Target, a DUF4259 domain-containing protein from Corynebacterium: MSNWDEFIFSEEDNADFLDELADLDGPDIAGALVDAVNVALREEQSGSVDYSVGLCAATVAAIWCGAPFSTATVADDHPFIRAHIGECPANLQEVALQLMDGEMERREDEEDLEAEGLETFVEALS

Starting nanobody: QVQLVESGGGLVQAGGTLKLSCAASGSIDSPVFLAWYRQAPGKQRELVASINLHMGPFYADSVKGRFTISKDNAENTLYLRMNSLKPEDTAVYYCKALAEEDDTFPVYWGQGTQVTVSS

Modelled complex:
């Protein structure tokens, strides 16, 4: 059984998304995370790539807000994740929380048990 | 098993000074993020001040200029010096550490220390 961050970061599309951010500076990375979260908030289908990428972005935001996480390899491969811990912009935190609260509700309503520990990341955003 | 222990809280009059300490019961070899949070009765826990390895300290707007966060690496102790205290600073203060341990980044919390600022 995967932890939430292992689950969400293991998706190939999410790894590709994180790779695309590598050459941006901090404000541009934060902007890209906000954009991805907002796309997911408008998405009607929870199985879509855009929804998954948005959850990935929100998970990075939660880590920046001090969430514990279990994917040191991802943090090593994408140094911006570690570099901005403690520096989550308020607007990113707000939209990430909205998306993650929605995912918590969806998983409860649909009895989706595919990963553990999503609530820990939601707490960090709260 | 690492445990964080806060101390230095107490009752102080408005305008006063306190210095909070947070000591680890074991070794935290690679702290990534060290922080002080506070929680007033009936309110959510809020970030007060933090240190990460890459940037200088961060302070919440409500405490900026009055509070100073620091770390003593030799003593493995996190400090919060609180000057010009106000009644609205009354809360339980908690320390938090996010560490890098093998392939994971666990979080450790202290049990809290009470700060009461009388008017």
């Amino acid at each position: 059984m995967s932890n939430w961050d292992e689950f969400i970061f293991s998706e190939e599309d999410n790894a590709d998304f994180l790779d695309e951010l590598a050459d941006l500076d901090g404000p541009d990375i934060a902007g890209a995370l906000v954009d991805a979260v907002n796309v997911a908030l408008r998405e009607e289908q929870s199985g879509s790539v855009d929804y998954s990428v948005g959850l990935c972005a929100a998970t990075v935001a939660a880590i920046w807000c001090g969430a514990p996480f279990s994917t040191a390899t991802v943090a090593d491969d994408h140094p911006f994740i570690r570099a901005h811990i403690g520096e989550c912009p308020a607007n990113l935190q707000e939209v990430a929380l909205q998306l993650m609260d929605g995912e918590m509700e969806r998983r409860e309503d649909e009895e989706d048990l595919e990963a553990e520990g999503l609530e820990t990341f939601v707490e960090a955003l709260s | 098993q690492v445990q964080l222990v806060e101390s230095g809280g107490g009752l102080v009059q408005a305008g006063g000074t306190l210095k909070l300490s947070c000591a680890a019961s074991g070794s935290i070899d690679s702290p990534v993020f060290l922080a002080w949070y506070r929680q007033a009765p009936g309110k959510q826990r809020e970030l007060v001040a933090s240190i990460n390895l890459h940037m200088g300290p961060f302070y919440a707007d409500s405490v900026k200029g009055r509070f100073t966060i620091s770390k003593d690496n030799a003593e493995n102790t996190l400090y919060l010096r609180m000057n010009s205290l106000k009644p609205e600073d009354t809360a339980v203060y908690y320390c938090k550490a996010l560490a890098e341990e093998d392939d994971t980044f666990p979080v450790y919390w202290g049990q809290g220390t009470q700060v009461t600022v009388s008017s």

The target site spans the loop stretches Gly66 to Thr71 and Ile85 to Glu87, with helical residues including Cys65, Ala72, Ala75, Arg82 and Ala83. Mutations are always in the nanobody, which is numbered sequentially rather than by an antibody scheme. All complexes here are models, and all outcomes are predictions drawn from them, not measurements.

## Variant 1

What does F105W + V107S do in CDR3? The pair is expected to hurt. Phe105 lies against target Phe69, Ala72, Ala75 and Arg82, and Val107 against target Pro68. The variant has no reliable pose. Tryptophan may crowd its site, or serine may give up nonpolar contact; the effects cannot be separated.

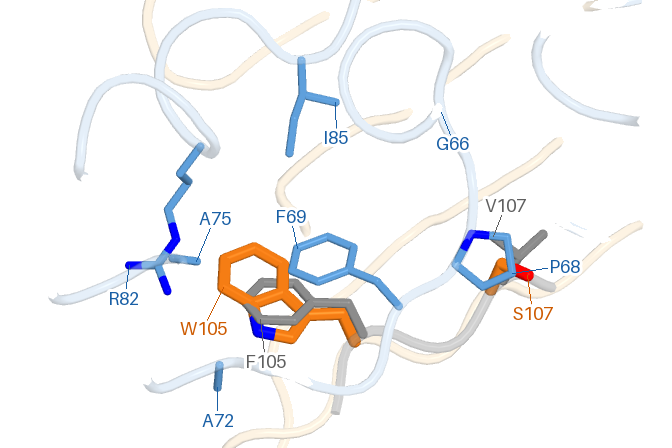
F105W + V107S overlaid on the earlier pose near target Pro68, Phe69 and Arg82, with old side chains gray, new ones orange and target residues blue. Throughout, dashed lines are the polar contacts of just the one model drawn; the text counts only contacts that most of the models share.

## Variant 2

How does G56Y fare in CDR2? It ranks lower. Gly56 has no steady target contact, and the tyrosine variant cannot be placed with confidence, so contacts do not explain the drop.

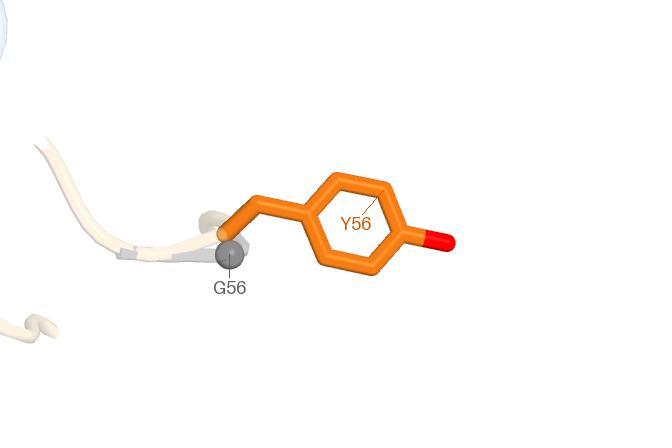
G56Y overlaid on the earlier pose, with no target residue close enough to draw.

## Variant 3

What follows from F33L in CDR1? Computed binding goes up, making this the best design so far. Phe33 touches target Gly66, Ile85 and Gly86. Leucine keeps only Ile85, but the neighboring binder Val32 now meets that residue too. Two aliphatic side chains may fit well around the isoleucine.

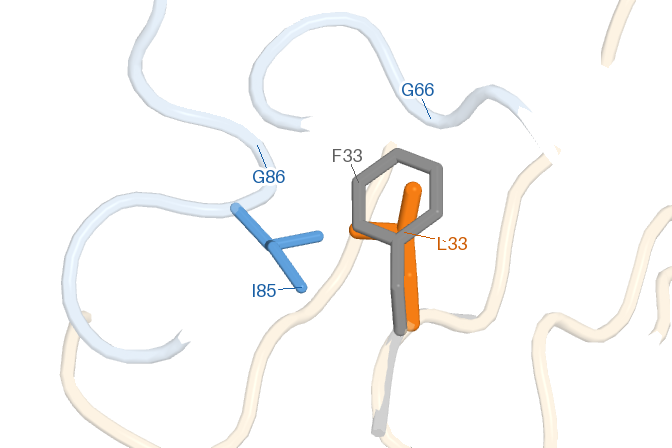
F33L beside target Gly66, Ile85 and Gly86.

## Variant 4

With Leu33 carried forward, how does V107I in CDR3 compare? The calculation disfavors it. Val107 rests on target Pro68, while the isoleucine variant's pose is uncertain. The chemistry is similar, so the extra carbon may be a poor fit.

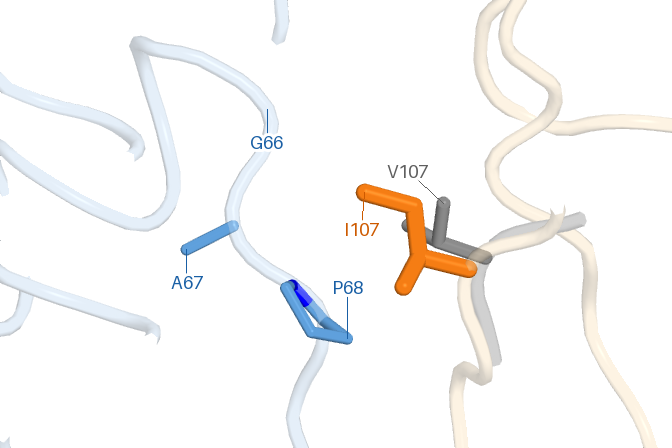
V107I near target Gly66, Ala67 and Pro68.

## Variant 5

What is the effect of L98V in CDR3? Computed binding falls sharply. Leu98 packs against target Ile85, and no dependable pose emerges with valine, which may be too short to reach.

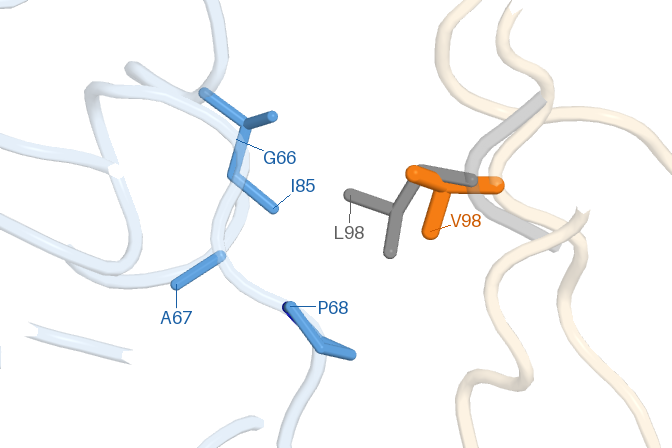
L98V overlaid on the earlier pose near target Gly66 and Ile85.

## Variant 6

How does E100Y in CDR3 turn out? It is predicted to be very harmful. Glu100 forms a salt bridge with target Arg82, though it also sits near the like-charged target Asp76. Tyrosine removes the charge and leaves the pose unresolved, suggesting that the attraction outweighs the repulsion.

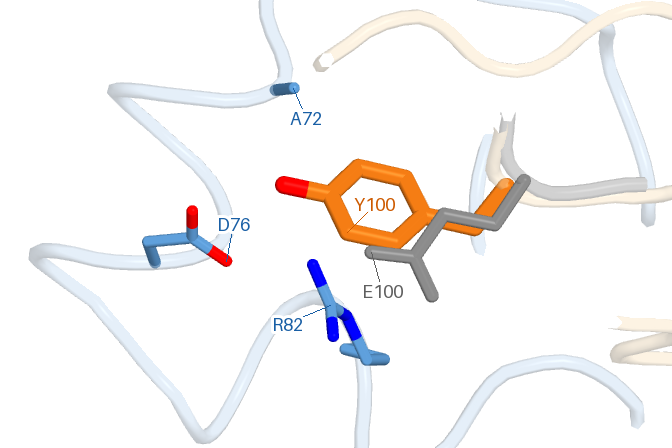
E100Y overlaid on the earlier pose near target Asp76 and Arg82.

## Variant 7

What happens with H54L + T104Y, in CDR2 and CDR3? The variant ranks far lower. His54 grazes target Ala83 and Thr104 sits against target Ser70; their replacements have no trustworthy placement. Either losing histidine's polar ring or adding tyrosine's bulk could be responsible.

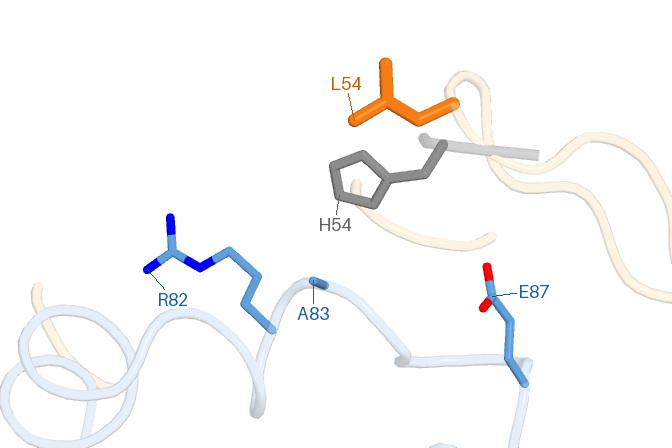
H54L overlaid on the earlier pose near target Arg82, Ala83 and Glu87.

## Variant 8

Where does L33T + F105I, in CDR1 and CDR3, rank? Far below the best design so far. Leu33 covers target Ile85, while Phe105 hydrogen-bonds backbone to backbone with target Phe69 and lays its ring alongside. The new pose is uncertain. Both side chains shrink, plausibly leaving nonpolar surface uncovered.

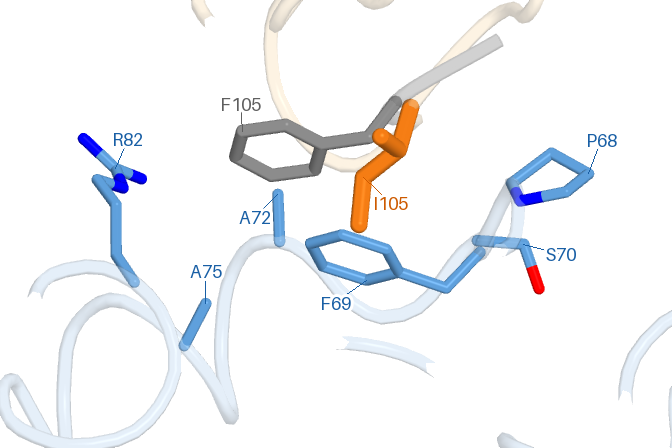
F105I overlaid on the earlier pose near target Phe69, Ala72, Ala75 and Arg82.

## Variant 9

What does L98R + D103T do to CDR3? It is expected to hurt badly, and the model settles on no clear pose. Arginine brings charge where Leu98 meets target Ile85. Threonine could alter the loop shape behind Asp103's backbone hydrogen bond to target Ala72. Neither can be singled out.

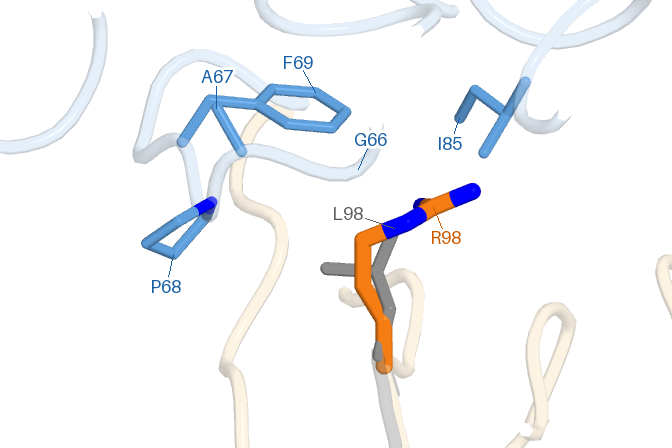
L98R overlaid on the earlier pose near target Gly66, Pro68 and Ile85.

## Variant 10

How does G56Y fare in CDR2 of the Leu33 design? It is strongly favored by the calculation and is carried forward. Where glycine made no steady contact, tyrosine brushes target Gly86 and Glu87. Binder His54 gains a hydrogen bond to the backbone of target Ala83, while binder Met55 loses contact with Glu87.

CDR2 may be settling into a better position. The same mutation ranks lower alongside Phe33, so its effect seems to depend on position 33, although the contacts do not show why.

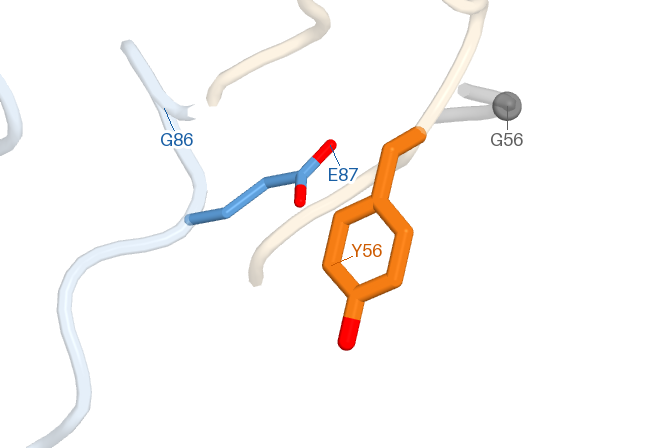
G56Y beside target Gly86 and Glu87.

## Variant 11

What comes of L33F + D103Q, in CDR1 and CDR3? Computed binding drops steeply. Leu33's contact with target Ile85 and Asp103's backbone bond to target Ala72 give way to an uncertain pose. Phe33 and Tyr56 also rank poorly together in variant 2, but glutamine may contribute here.

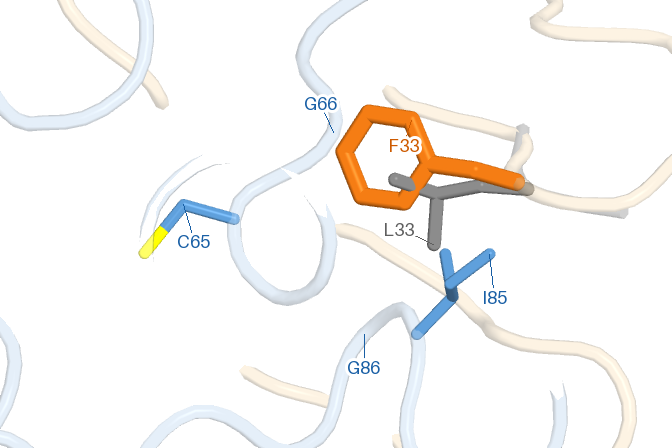
L33F overlaid on the earlier pose near target Cys65, Gly66, Ile85 and Gly86.

## Variant 12

How does L33W + F105Y, in CDR1 and CDR3, compare? It is predicted to be helpful and becomes the best design so far. Trp33 keeps target Ile85 and adds Cys65 and Gly66, while binder Val32 leaves Ile85. Tyr105 retains the backbone bond to target Phe69 and the packing on Phe69 and Ala72, trading Arg82 for Ala75.

Binder Glu100 now packs against Arg82 and is no longer close to target Asp76. Broader coverage and less repulsion could both matter, but neither mutation can take the credit alone.

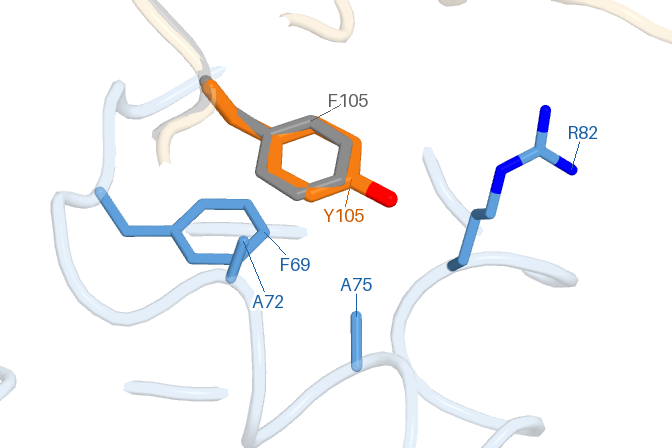
F105Y beside target Phe69, Ala72, Ala75 and Arg82.

## Variant 13

What is the effect of W33E + D103H, in CDR1 and CDR3? The calculation strongly disfavors it and yields no reliable pose. Glutamate puts a charge where Trp33 covers target Cys65, Gly66 and Ile85, a likely mismatch. Histidine might also disturb the backbone bond from position 103 to target Ala72.

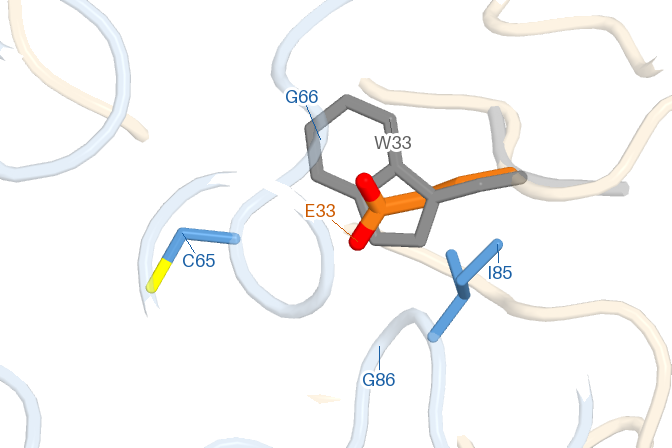
W33E overlaid on the earlier pose near target Cys65, Gly66, Ile85 and Gly86.

## Variant 14

What follows from K96Q in CDR3? The variant ranks much lower. Lys96 hydrogen-bonds to the backbone of target Gly66, whereas the glutamine variant cannot be confidently placed. Being shorter and neutral, glutamine may miss that bond and lose attraction to this acidic target.

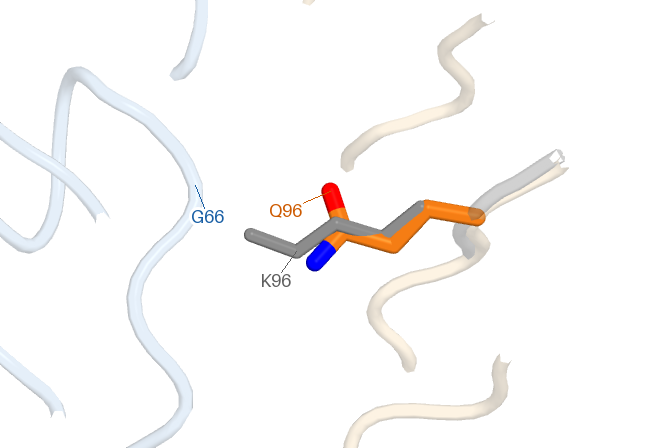
K96Q overlaid on the earlier pose near target Gly66.

## Variant 15

How does L98V in CDR3 fare alongside Trp33, Tyr56 and Tyr105? It is again expected to hurt considerably. Leu98 now touches both target Gly66 and Ile85, and valine leaves the pose in doubt. Losses in two backgrounds suggest that leucine's reach matters.

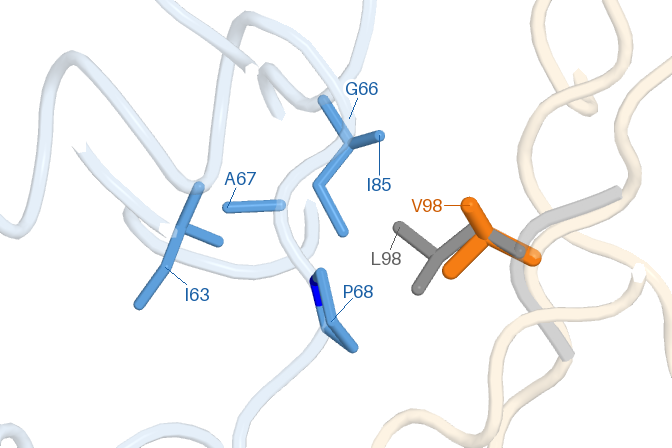
L98V overlaid on the earlier pose near target Gly66, Pro68 and Ile85.

## Variant 16

What does P106F do in CDR3? Computed binding goes down a long way, with no clear pose. Pro106 only skims target Pro68, so lost contact explains little. Proline's rigidity may hold the loop in shape, or phenylalanine may simply not fit.

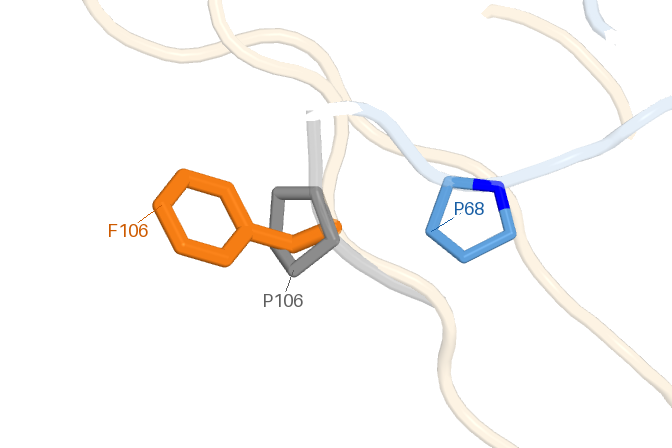
P106F overlaid on the earlier pose near target Pro68.

## Variant 17

Where does Y105F + V107D in CDR3 rank? Far lower, and its pose is unresolved. Tyr105 lies against target Phe69, Ala72 and Ala75, and Val107 against target Pro68. Phenylalanine occupies position 105 in earlier well-placed designs, so a charge beside Pro68 is the likelier cause, though it is not tested alone.

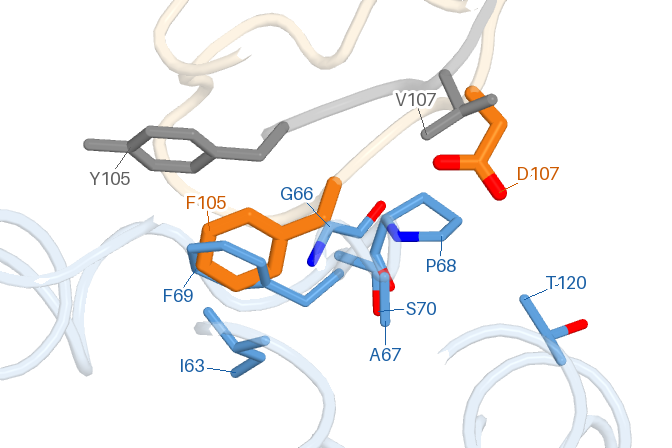
Y105F + V107D overlaid on the earlier pose near target Pro68, Phe69 and Ser70.

## The final design

Variant 12 is the overall best. It differs from the start by F33W + G56Y + F105Y, ranks far higher and has a confidently predicted interface.

Final sequence: QVQLVESGGGLVQAGGTLKLSCAASGSIDSPVWLAWYRQAPGKQRELVASINLHMYPFYADSVKGRFTISKDNAENTLYLRMNSLKPEDTAVYYCKALAEEDDTYPVYWGQGTQVTVSS

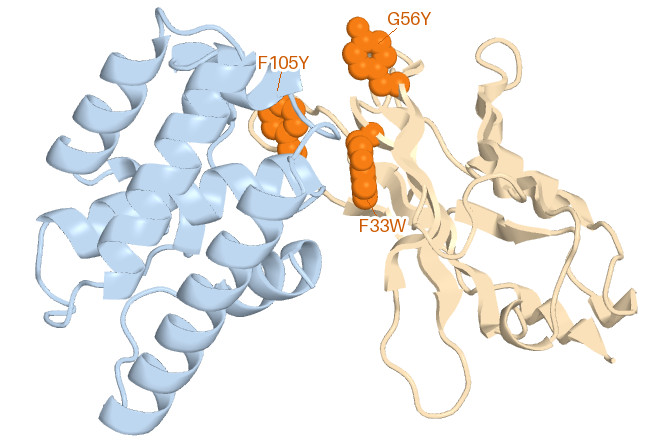
The final complex, with the target pale blue, the binder pale orange and side chains that differ from the start as orange spheres.

## What this target wants

The predictions favor nonpolar cover for target Gly66 and Ile85, supplied by binder Trp33 and Leu98. They also favor an aromatic ring at binder position 105 against target Phe69, Ala72 and Ala75, with compact Val107 on target Pro68. Binder Tyr56 suits target Glu87, provided position 33 is leucine or tryptophan rather than phenylalanine.

Hydrogen bonds to the target backbone surround this packing: binder Asn52 to Ile85, His54 to Ala83, Lys96 to Gly66, Asp103 to Ala72, and Thr104 and Tyr105 to Phe69. Binder Glu100 forms a salt bridge with target Arg82, and framework Arg45, never varied, forms one with target Glu123.

The calculation disfavors shortening Leu98, enlarging Pro106 or Val107, and replacing the charged Lys96 or Glu100. Charges at binder positions 33, 98 and 107 and changes to Asp103 also look unfavorable, though that evidence comes only from paired mutations.